# Designing a nanobody against a Bradyrhizobium DUF6894 protein

The target is a DUF6894 domain-containing protein from Bradyrhizobium.

Target sequence: MPRYFFHISDSSSLDDAGTELPDIAAARAEAVQMSGQIIKQGSMGNLWKDIPWEMKVTDGPLPHGRTLFVLRFTALQSEPPS

Starting nanobody, numbered sequentially along the chain: QVQLVESGGGLVQPRGSLRLSCAASGFTSDILRVSWYRQAPGKEREMVSTISWATGSTNYSDSVKGRFTISRDNAKNTVYLHMNSLKPEDTAVYYCNAFTFGGNPWGQGTQVTVSS

The two are predicted to dock like this:
Amino acid sequence: MPRYFFHISDSSSLDDAGTELPDIAAARAEAVQMSGQIIKQGSMGNLWKDIPWEMKVTDGPLPHGRTLFVLRFTALQSEPPS
Amino acid sequence: QVQLVESGGGLVQPRGSLRLSCAASGFTSDILRVSWYRQAPGKEREMVSTISWATGSTNYSDSVKGRFTISRDNAKNTVYLHMNSLKPEDTAVYYCNAFTFGGNPWGQGTQVTVSS
């Protein structure tokens, strides 16, 4: 099975171990579930702060792995109407 | 932050069984995956098994497939490694490691010794 590595934002949460999953569709699903858990229940602050984050998924540990896809999370608020 | 404490190691005879526990505390909602590693004397630390916190997916190294089972108890924030058909080659210090949003903490390890 291919192995996928799920890295979070800055270098403080690099995935050195990875997870074997049957294909990239499974890797996308895993990334969505992990990201959803962080957004819903993690100690990460409110997404309404000026600190967007991303999950980068690669086919090998960094710096060697190639990026397969990236999930980016940010919250933008319009100015109130006048 | 997350703290991990391993327990359950000991001396066991070949073909015996043992269950290791990895108890997580602190910001346990930040945990995304827990992995067991082991390090035998004179060898590099190697991954043994992983379990995804988000999906429950499990992985095993080839050396333990069919003999070891990783599981978790969500209510207790604890991960177990059920080791069966133990061999002298399984003798090592076993460590748990968590992949979290804010870092990758390690436990202090628990010794497993399989007598020859």
């Amino acid at each position: 099975m291919p192995r996928y590595f799920f890295h979070i934002s800055d270098s403080s949460s690099l995935d050195d171990a990875g997870t074997e999953l049957p294909d990239i569709a499974a890797a996308r699903a895993e990334a969505v579930q992990m990201s959803g858990q962080i957004i819903k229940q993690g100690s990460m602050g409110n997404l309404w702060k000026d600190i967007p984050w991303e999950m980068k998924v690669t086919d090998g540990p960094l710096p060697h792995g190639r990026t397969l896809f990236v999930l980016r999370f940010t919250a933008l608020q319009s100015e109130p109407p006048s | 932050q997350v703290q991990l404490v391993e327990s359950g190691g000991g001396l066991v005879q070949p073909r015996g069984s043992l269950r290791l526990s990895c108890a997580a505390s602190g910001f346990t909602s930040d945990i995304l995956r827990v992995s067991w590693y082991r390090q035998a004397p004179g060898k590099e630390r190697e991954m043994v098994s992983t379990i995804s916190w988000a999906t429950g997916s499990t992985n095993y190294s080839d050396s333990v497939k069919g003999r070891f089972t990783i599981s978790r108890d969500n209510a207790k924030n604890t991960v177990y490694l059920h080791m069966n058909s133990l061999k002298p080659e399984d003798t090592a210090v076993y460590y748990c490691n968590a992949f979290t949003f804010g870092g990758n903490p390690w436990g202090q390890g628990t010794q497993v010794t399989v007598s020859s």

Every contact and binding outcome here is inferred from predicted structures, and none comes from a measurement.

## The CDR1 and CDR2 contacts

In the binder, R33 forms a salt bridge with target D15 and a hydrogen bond to T19, while A54 rests on target Q33 and M34. What do R33→K and A54→V do together?

The candidate comes out ahead in the prediction and becomes the working design. K33 keeps the arginine's partners and adds a bond to the target's G18 backbone, and V54 extends to target Q37. Binder Y37 and M47 pick up target D16 and A17, though binder I31 and N59 lose hydrogen bonds. Either a better-fitting lysine or valine's extra nonpolar surface could explain the gain.

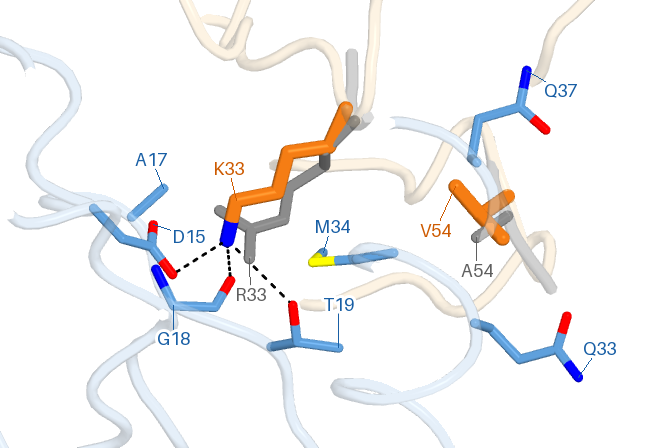
R33→K and A54→V beside target D15, G18, T19, Q33, M34 and Q37, with old side chains gray, new ones orange and target residues blue. Dashes in these pictures mark polar contacts in a single prediction; the text follows the consensus of the predictions, so the two can differ.

Binder S29 only grazes target Q37 and Q41. Does S29→Q make a difference?

It scores about level with the working design, so serine stays. Glutamine also brushes target G42 and S43, but such light contact probably adds little.

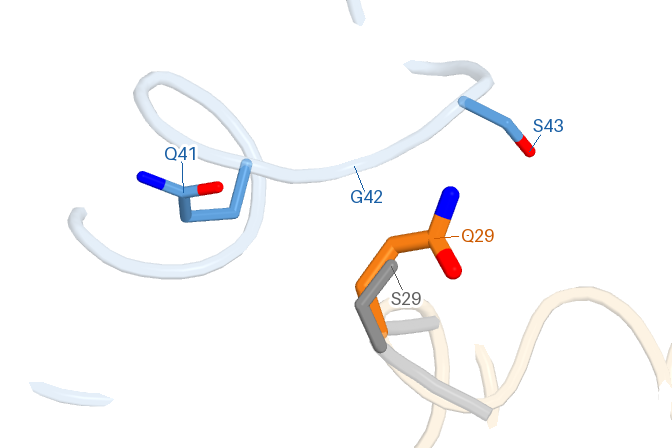
S29→Q near target Q41, G42 and S43.

## The nonpolar patch around target I8 and I38

In the binder's CDR3, F99 lies against target I8, S13, L14 and D15. How does F99→G fare?

The calculation disfavors it, and F99 is kept. Glycine has no lasting contact with the target, and binder Y37 loses its bond to target D16. The ring likely supplies packing that a bare backbone cannot replace.

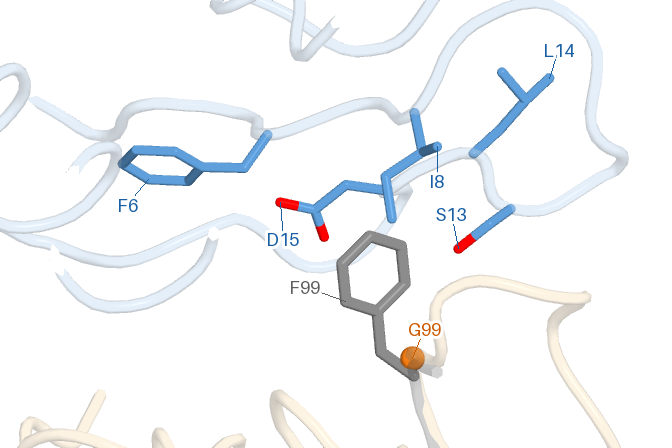
F99→G beside target F6, I8, S13, L14 and D15.

Binder F101 nestles among target I8, I38, M44, G45 and W53, and its backbone bonds to target S11 and S13. What follows from F101→I?

This candidate falls far behind in the prediction and is dropped. Isoleucine keeps the S13 bond but packs only against target I38 and S43, while binder D30 and Y37 lose their hydrogen bonds. A side chain that branches next to the backbone may sit awkwardly here and disturb its neighbors, even though it is still nonpolar.

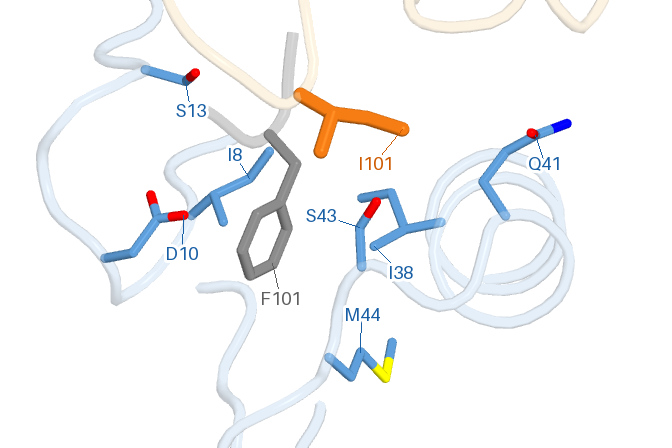
F101→I among target I8, S13, I38, S43 and M44.

In CDR1, binder L32 leans on Q37 and I38 of a target helix. How does L32→F compare?

It scores far below the working design, which keeps leucine. The ring meets target I8, M34 and I38 but leaves Q37, and binder F99 gains contact with M34. These contacts do not explain so large a drop, though the ring may fit the space poorly.

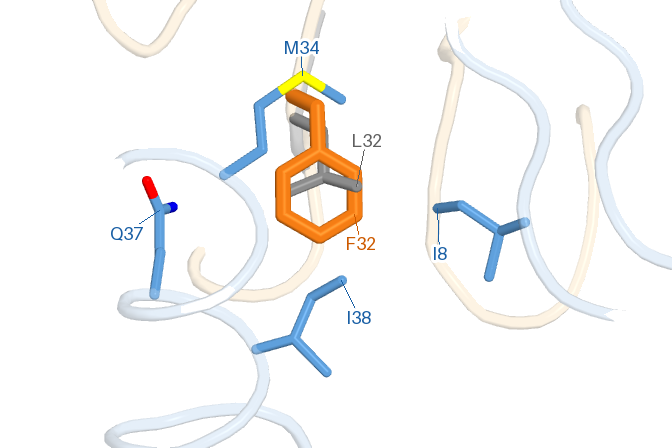
L32→F against target I8, M34, Q37 and I38.

Binder D30 hydrogen-bonds to target S43, the binder's T100 backbone bonds to target S13, and its F99 and F101 cover the nonpolar patch. What happens with D30→A, F99→A, T100→L and F101→N?

The set is disfavored by the calculation and discarded. L100 preserves the backbone bond, and N101 touches target I38 and bonds to target S43 and W53. However, A30 gives up S43 and A99 has no stable partner. The loss at 99 echoes the glycine result, but no edit can be blamed alone.

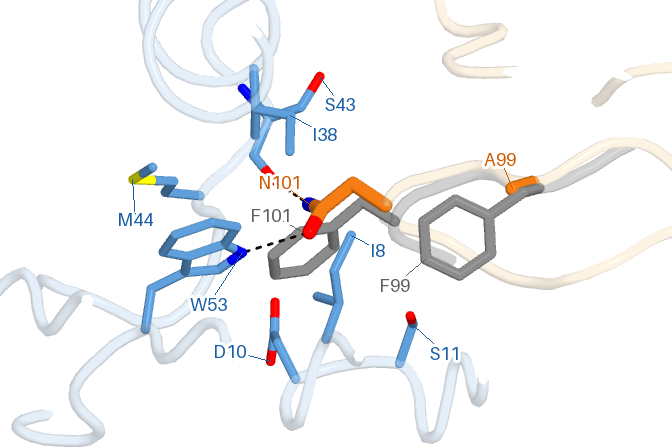
F101→N and F99→A with target I8, I38, S43, M44 and W53.

## The target loops and the helix beside them

Binder D30 bonds to both the side chain and backbone of target S43, while binder T50 skims target A17 and G18. Where do D30→T and T50→N leave the design?

The candidate comes out behind in the prediction, and neither edit is kept. N50 gains a bond to the target's G18 backbone, but T30 hardly reaches S43, and binder Y37 and M47 lose their hold on target D16 and A17. The losses seem to outweigh the new bonding.

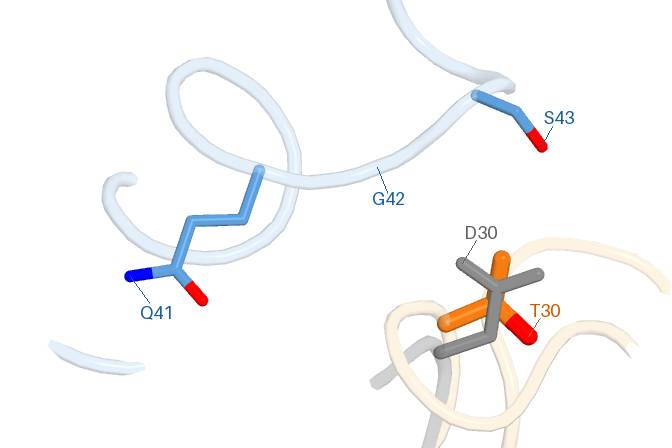
D30→T next to target Q41, G42 and S43.

Binder G102 makes only glancing contact with target S13 and M44. What is the effect of G102→F?

The calculation has no clear preference, so glycine remains. The ring settles on target M44 and binder Y37 gains a bond to the target's A17 backbone, while binder D30 loses its bond to the S43 backbone. These changes may roughly cancel.

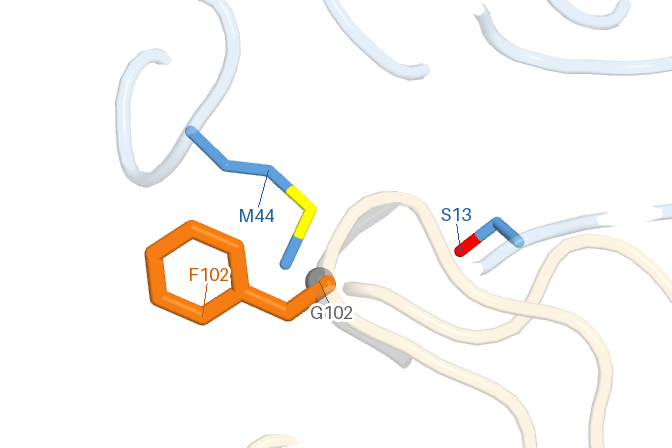
G102→F with target S13 and M44.

Binder K33 engages target D15, G18 and T19, and binder S52 bonds to target E30. In CDR3, F101 covers the nonpolar patch beside the loosely engaged G102. How do K33→R, S52→A, F101→S and G102→L perform?

Together they score far below the working design and are set aside. R33 keeps the salt bridge but misses G18, A52 cannot bond to E30, S101 packs only against target I38, and L102 makes little contact. Several losses probably add up, in unknown proportions.

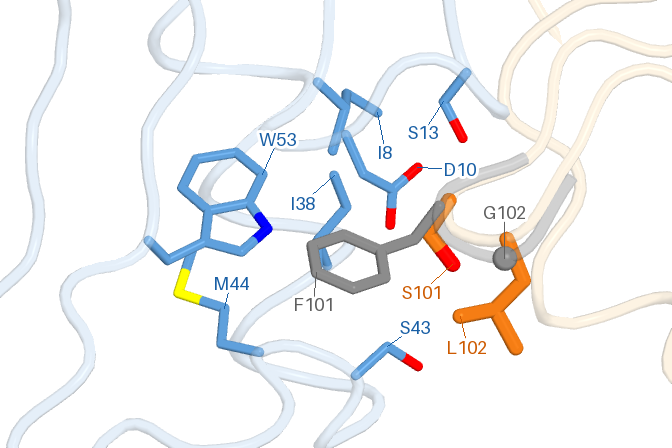
F101→S and G102→L near target I8, S13, I38, M44 and W53.

Binder L32 sits against target Q37 and I38. Does switching to its isomer, L32→I, matter?

Yes, the edit is disfavored by the calculation, and leucine stays. Isoleucine touches target M34 and I38 and, like phenylalanine, leaves Q37. Both results suggest that this position depends on leucine's shape as well as its nonpolar character.

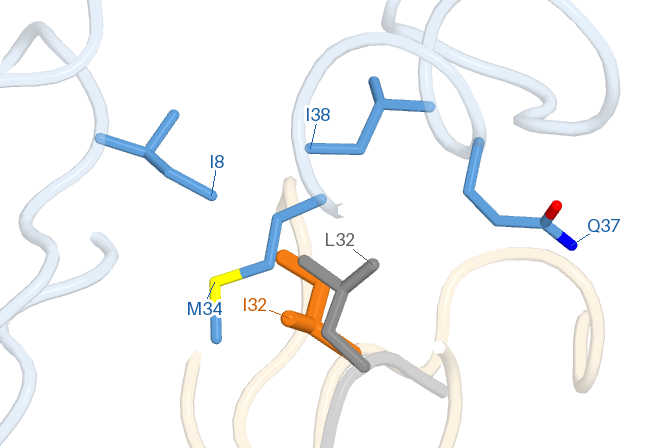
L32→I against target I8, M34, Q37 and I38.

Binder K33 pairs with target D15, the binder's F99 and F101 both meet target I8, and its G102 grazes target S13 and M44. What comes of K33→R, F99→N, F101→Q and G102→Y?

This candidate comes out far behind in the prediction and is not kept. It cannot be placed reliably on the target, so its contacts are unknown. Putting polar amides over a nonpolar patch is one plausible cause.

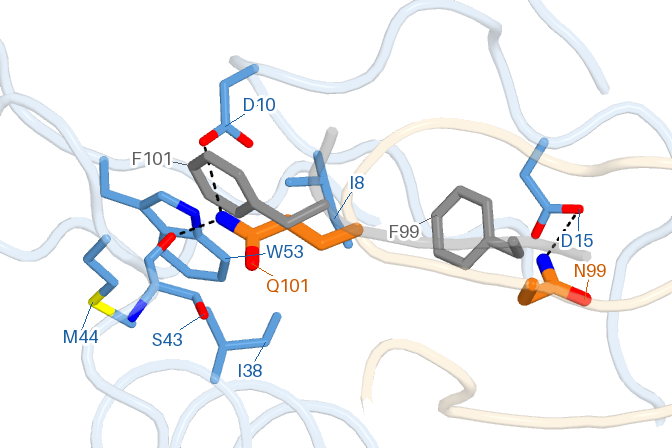
F101→Q and F99→N with target I8, D15, I38, M44 and W53.

## The CDR2 edge and the CDR3 tip

Binder T55 hydrogen-bonds to target E30 and presses against E30 and Q33. What does removing a methyl group through T55→S do?

The candidate scores above the working design and replaces it. Serine keeps the E30 bond and sheds the packing. The contacts alone do not explain the gain, but perhaps the hydroxyl is the useful part and sits more comfortably without the methyl.

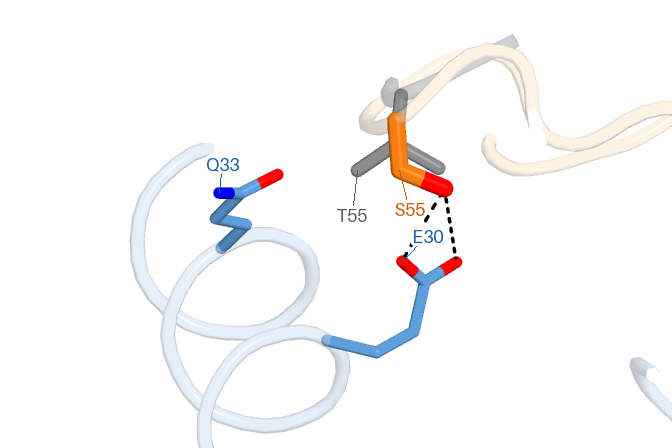
T55→S beside target E30 and Q33.

Binder S57 lightly brushes target T19, E20 and L21. How does the prediction respond to S57→N?

It comes out about even, and the edit is not carried forward. Asparagine rests on target L21, but a polar amide presumably gains little from a nonpolar partner.

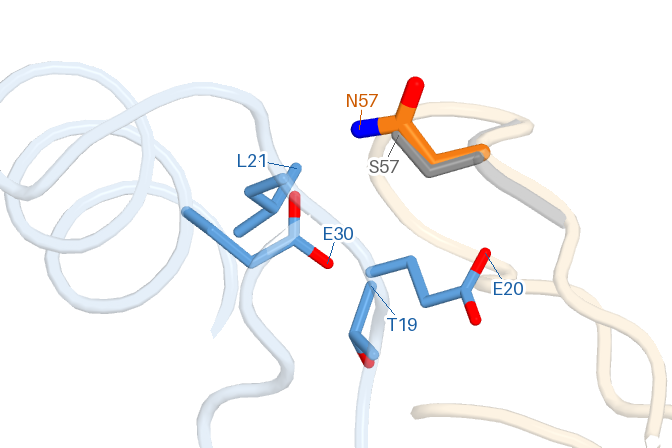
S57→N near target T19, E20, L21 and E30.

Binder D30 bonds to target S43, binder N104 bonds to the target's L14 backbone, and binder F101 spans the patch around target I38. The binder's own W53 has no persistent target contact. What results from D30→S, W53→M, F101→G and N104→A?

The candidate scores about the same as the working design, which stands. S30, G101 and A104 make only faint contacts, and M53 stays unengaged. The contacts do not explain why so much can go at so little cost. Still, the result suggests that a ring at 101 is dispensable in some settings, and that isoleucine's problem may be its fit.

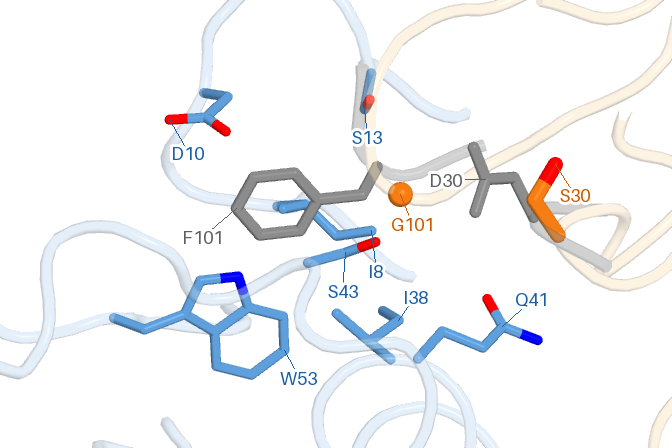
F101→G and D30→S with target I8, S13, I38, Q41 and S43.

Binder T50 skims target A17 and G18, binder N59 lies on target T19 and E20, and the binder's F99 and F101 cover the patch around target I8. How do T50→H, N59→H, F99→Q and F101→L fare?

They are strongly disfavored by the calculation, and all are dropped. No dependable binding arrangement emerges. Losing F99 is a reasonable suspect given the earlier candidates, although the other edits may contribute.

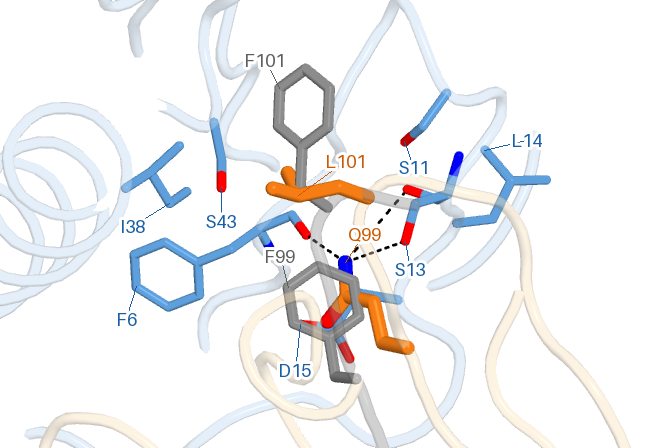
F101→L and F99→Q with target F6, S13, L14, D15 and I38.

In the binder, S57 and T58 sit at the fringe of the loop around target E20. Binder F101 packs broadly around target I8 and I38, and binder G102 just reaches target S13 and M44. What do S57→I, T58→I, F101→A and G102→F produce?

This combination is favored by the calculation and becomes the working design. I57 lies on target L21, A101 on target I38 and F102 on target S43, while I58 has no regular partner. Binder F99 also gains packing with target F6, and binder Y37 with target A17. A nonpolar match for L21 and a resettled CDR3 are plausible reasons, but the edits arrive together and none can take the credit.

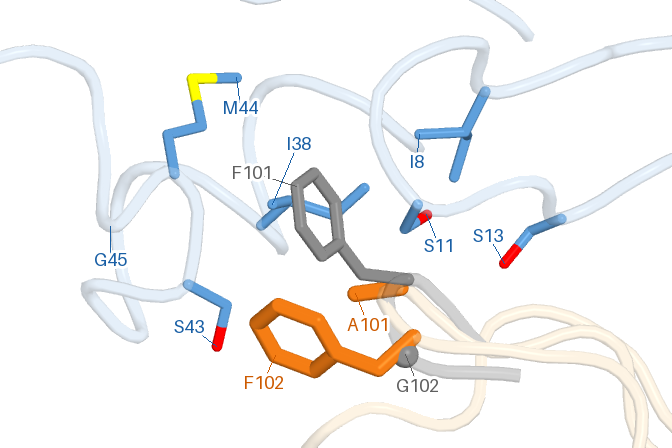
F101→A and G102→F among target I8, S13, I38, S43 and M44.

## Packing and charge across the binder's loops

Binder L32 now meets target M34, Q37 and I38, and binder F99 covers target F6, I8 and S13 through D15. Binder N59 contacts target T19 and E20, and the binder's T100 backbone bonds to S13. What happens with L32→F, N59→T, F99→Q and T100→A?

The candidate scores below the working design and is discarded. F32 again trades Q37 for I8, and Q99 bonds to the F6 backbone but packs only against D15. T59 and A100 retain hydrogen bonds, while binder A101 loses I38 and binder G103 loses its S13 bond. The earlier single edits point to positions 32 and 99 as likely causes.

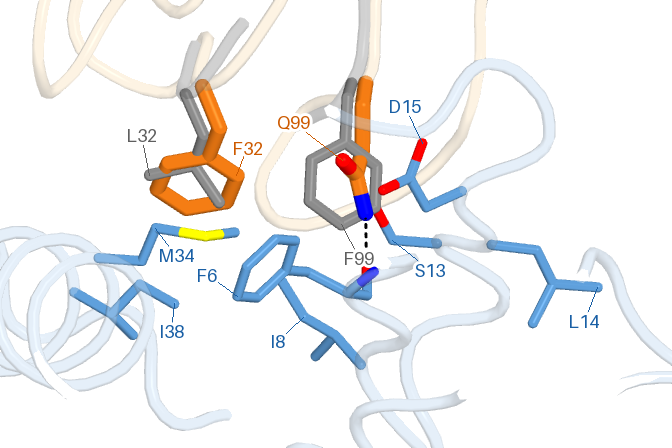
F99→Q and L32→F beside target F6, I8, D15, M34 and I38.

Binder K33 holds a salt bridge to target D15 and bonds to G18 and T19, while binder S52 bonds to target E30. How does the pair K33→D and S52→R compare?

It lands far behind in the prediction and is not adopted. R52 forms a salt bridge with E30 and a bond to T19, but D33 loses steady contact with the target. Target E20 gains a salt bridge to binder K65 but also sits near the like-charged binder D62. Replacing D15's positive partner with an acid is probably costly, though the bulky arginine may share the blame.

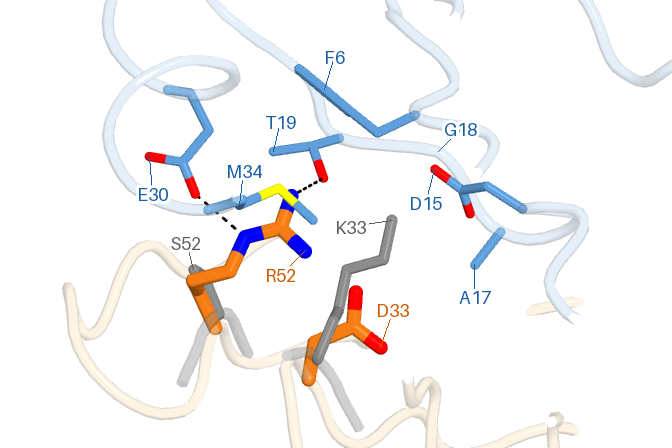
S52→R and K33→D with target D15, G18, T19, E30 and M34.

Binder F102 rests on target S43. What does the reversal F102→G do?

The two versions come out roughly level, so the working design keeps F102. Glycine only grazes target S12 and S13. As with the earlier G102→F, the ring appears to matter little, which suggests that the gain it accompanies comes from somewhere among S57→I, T58→I and F101→A.

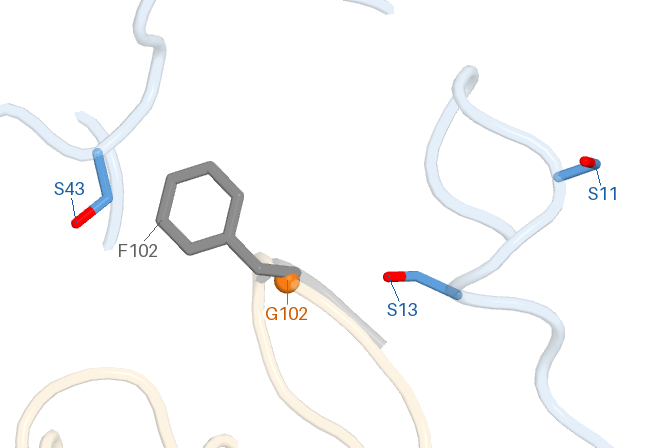
F102→G near target S11, S13 and S43.

## The whole interface

The best design carries R33→K, A54→V, T55→S, S57→I, T58→I, F101→A and G102→F. It comes out far ahead of the starting nanobody in the prediction, and its interface is modelled with confidence.

Final sequence: QVQLVESGGGLVQPRGSLRLSCAASGFTSDILKVSWYRQAPGKEREMVSTISWVSGIINYSDSVKGRFTISRDNAKNTVYLHMNSLKPEDTAVYYCNAFTAFGNPWGQGTQVTVSS

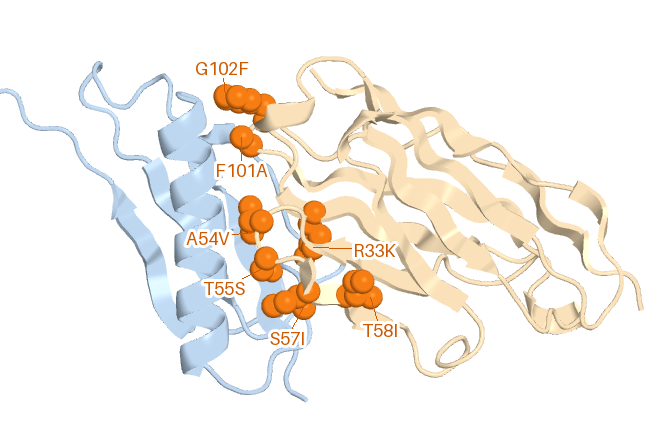
The final complex, with the target pale blue, the binder pale orange and side chains that differ from the start shown as orange spheres.

The predictions favor a binder that covers the target's nonpolar surface with F99 and L32. The aromatic ring at 99 lies over target F6, I8 and the S13 to D15 loop, and the leucine fits the helix at target M34, Q37 and I38. Single edits support both choices. Nonpolar V54 on the same helix and I57 on target L21 also belong to favored designs, though neither is tested alone.

Around this packing, the predictions favor lysine at binder 33 facing target D15, and small hydroxyl side chains at binder 52 and 55 facing target E30, with the clearest evidence for S55. The favored designs also keep hydrogen bonds from binder D30 to target S43, from binder Y37 to target D16, and from the CDR3 backbone to target S13. Binder positions 29 and 102 seem tolerant, and 101 can be small when accompanied by other edits.

The calculations argue against removing the ring at binder 99, replacing leucine at 32 with phenylalanine or isoleucine, placing isoleucine at 101, or combining an acid at 33 with arginine at 52.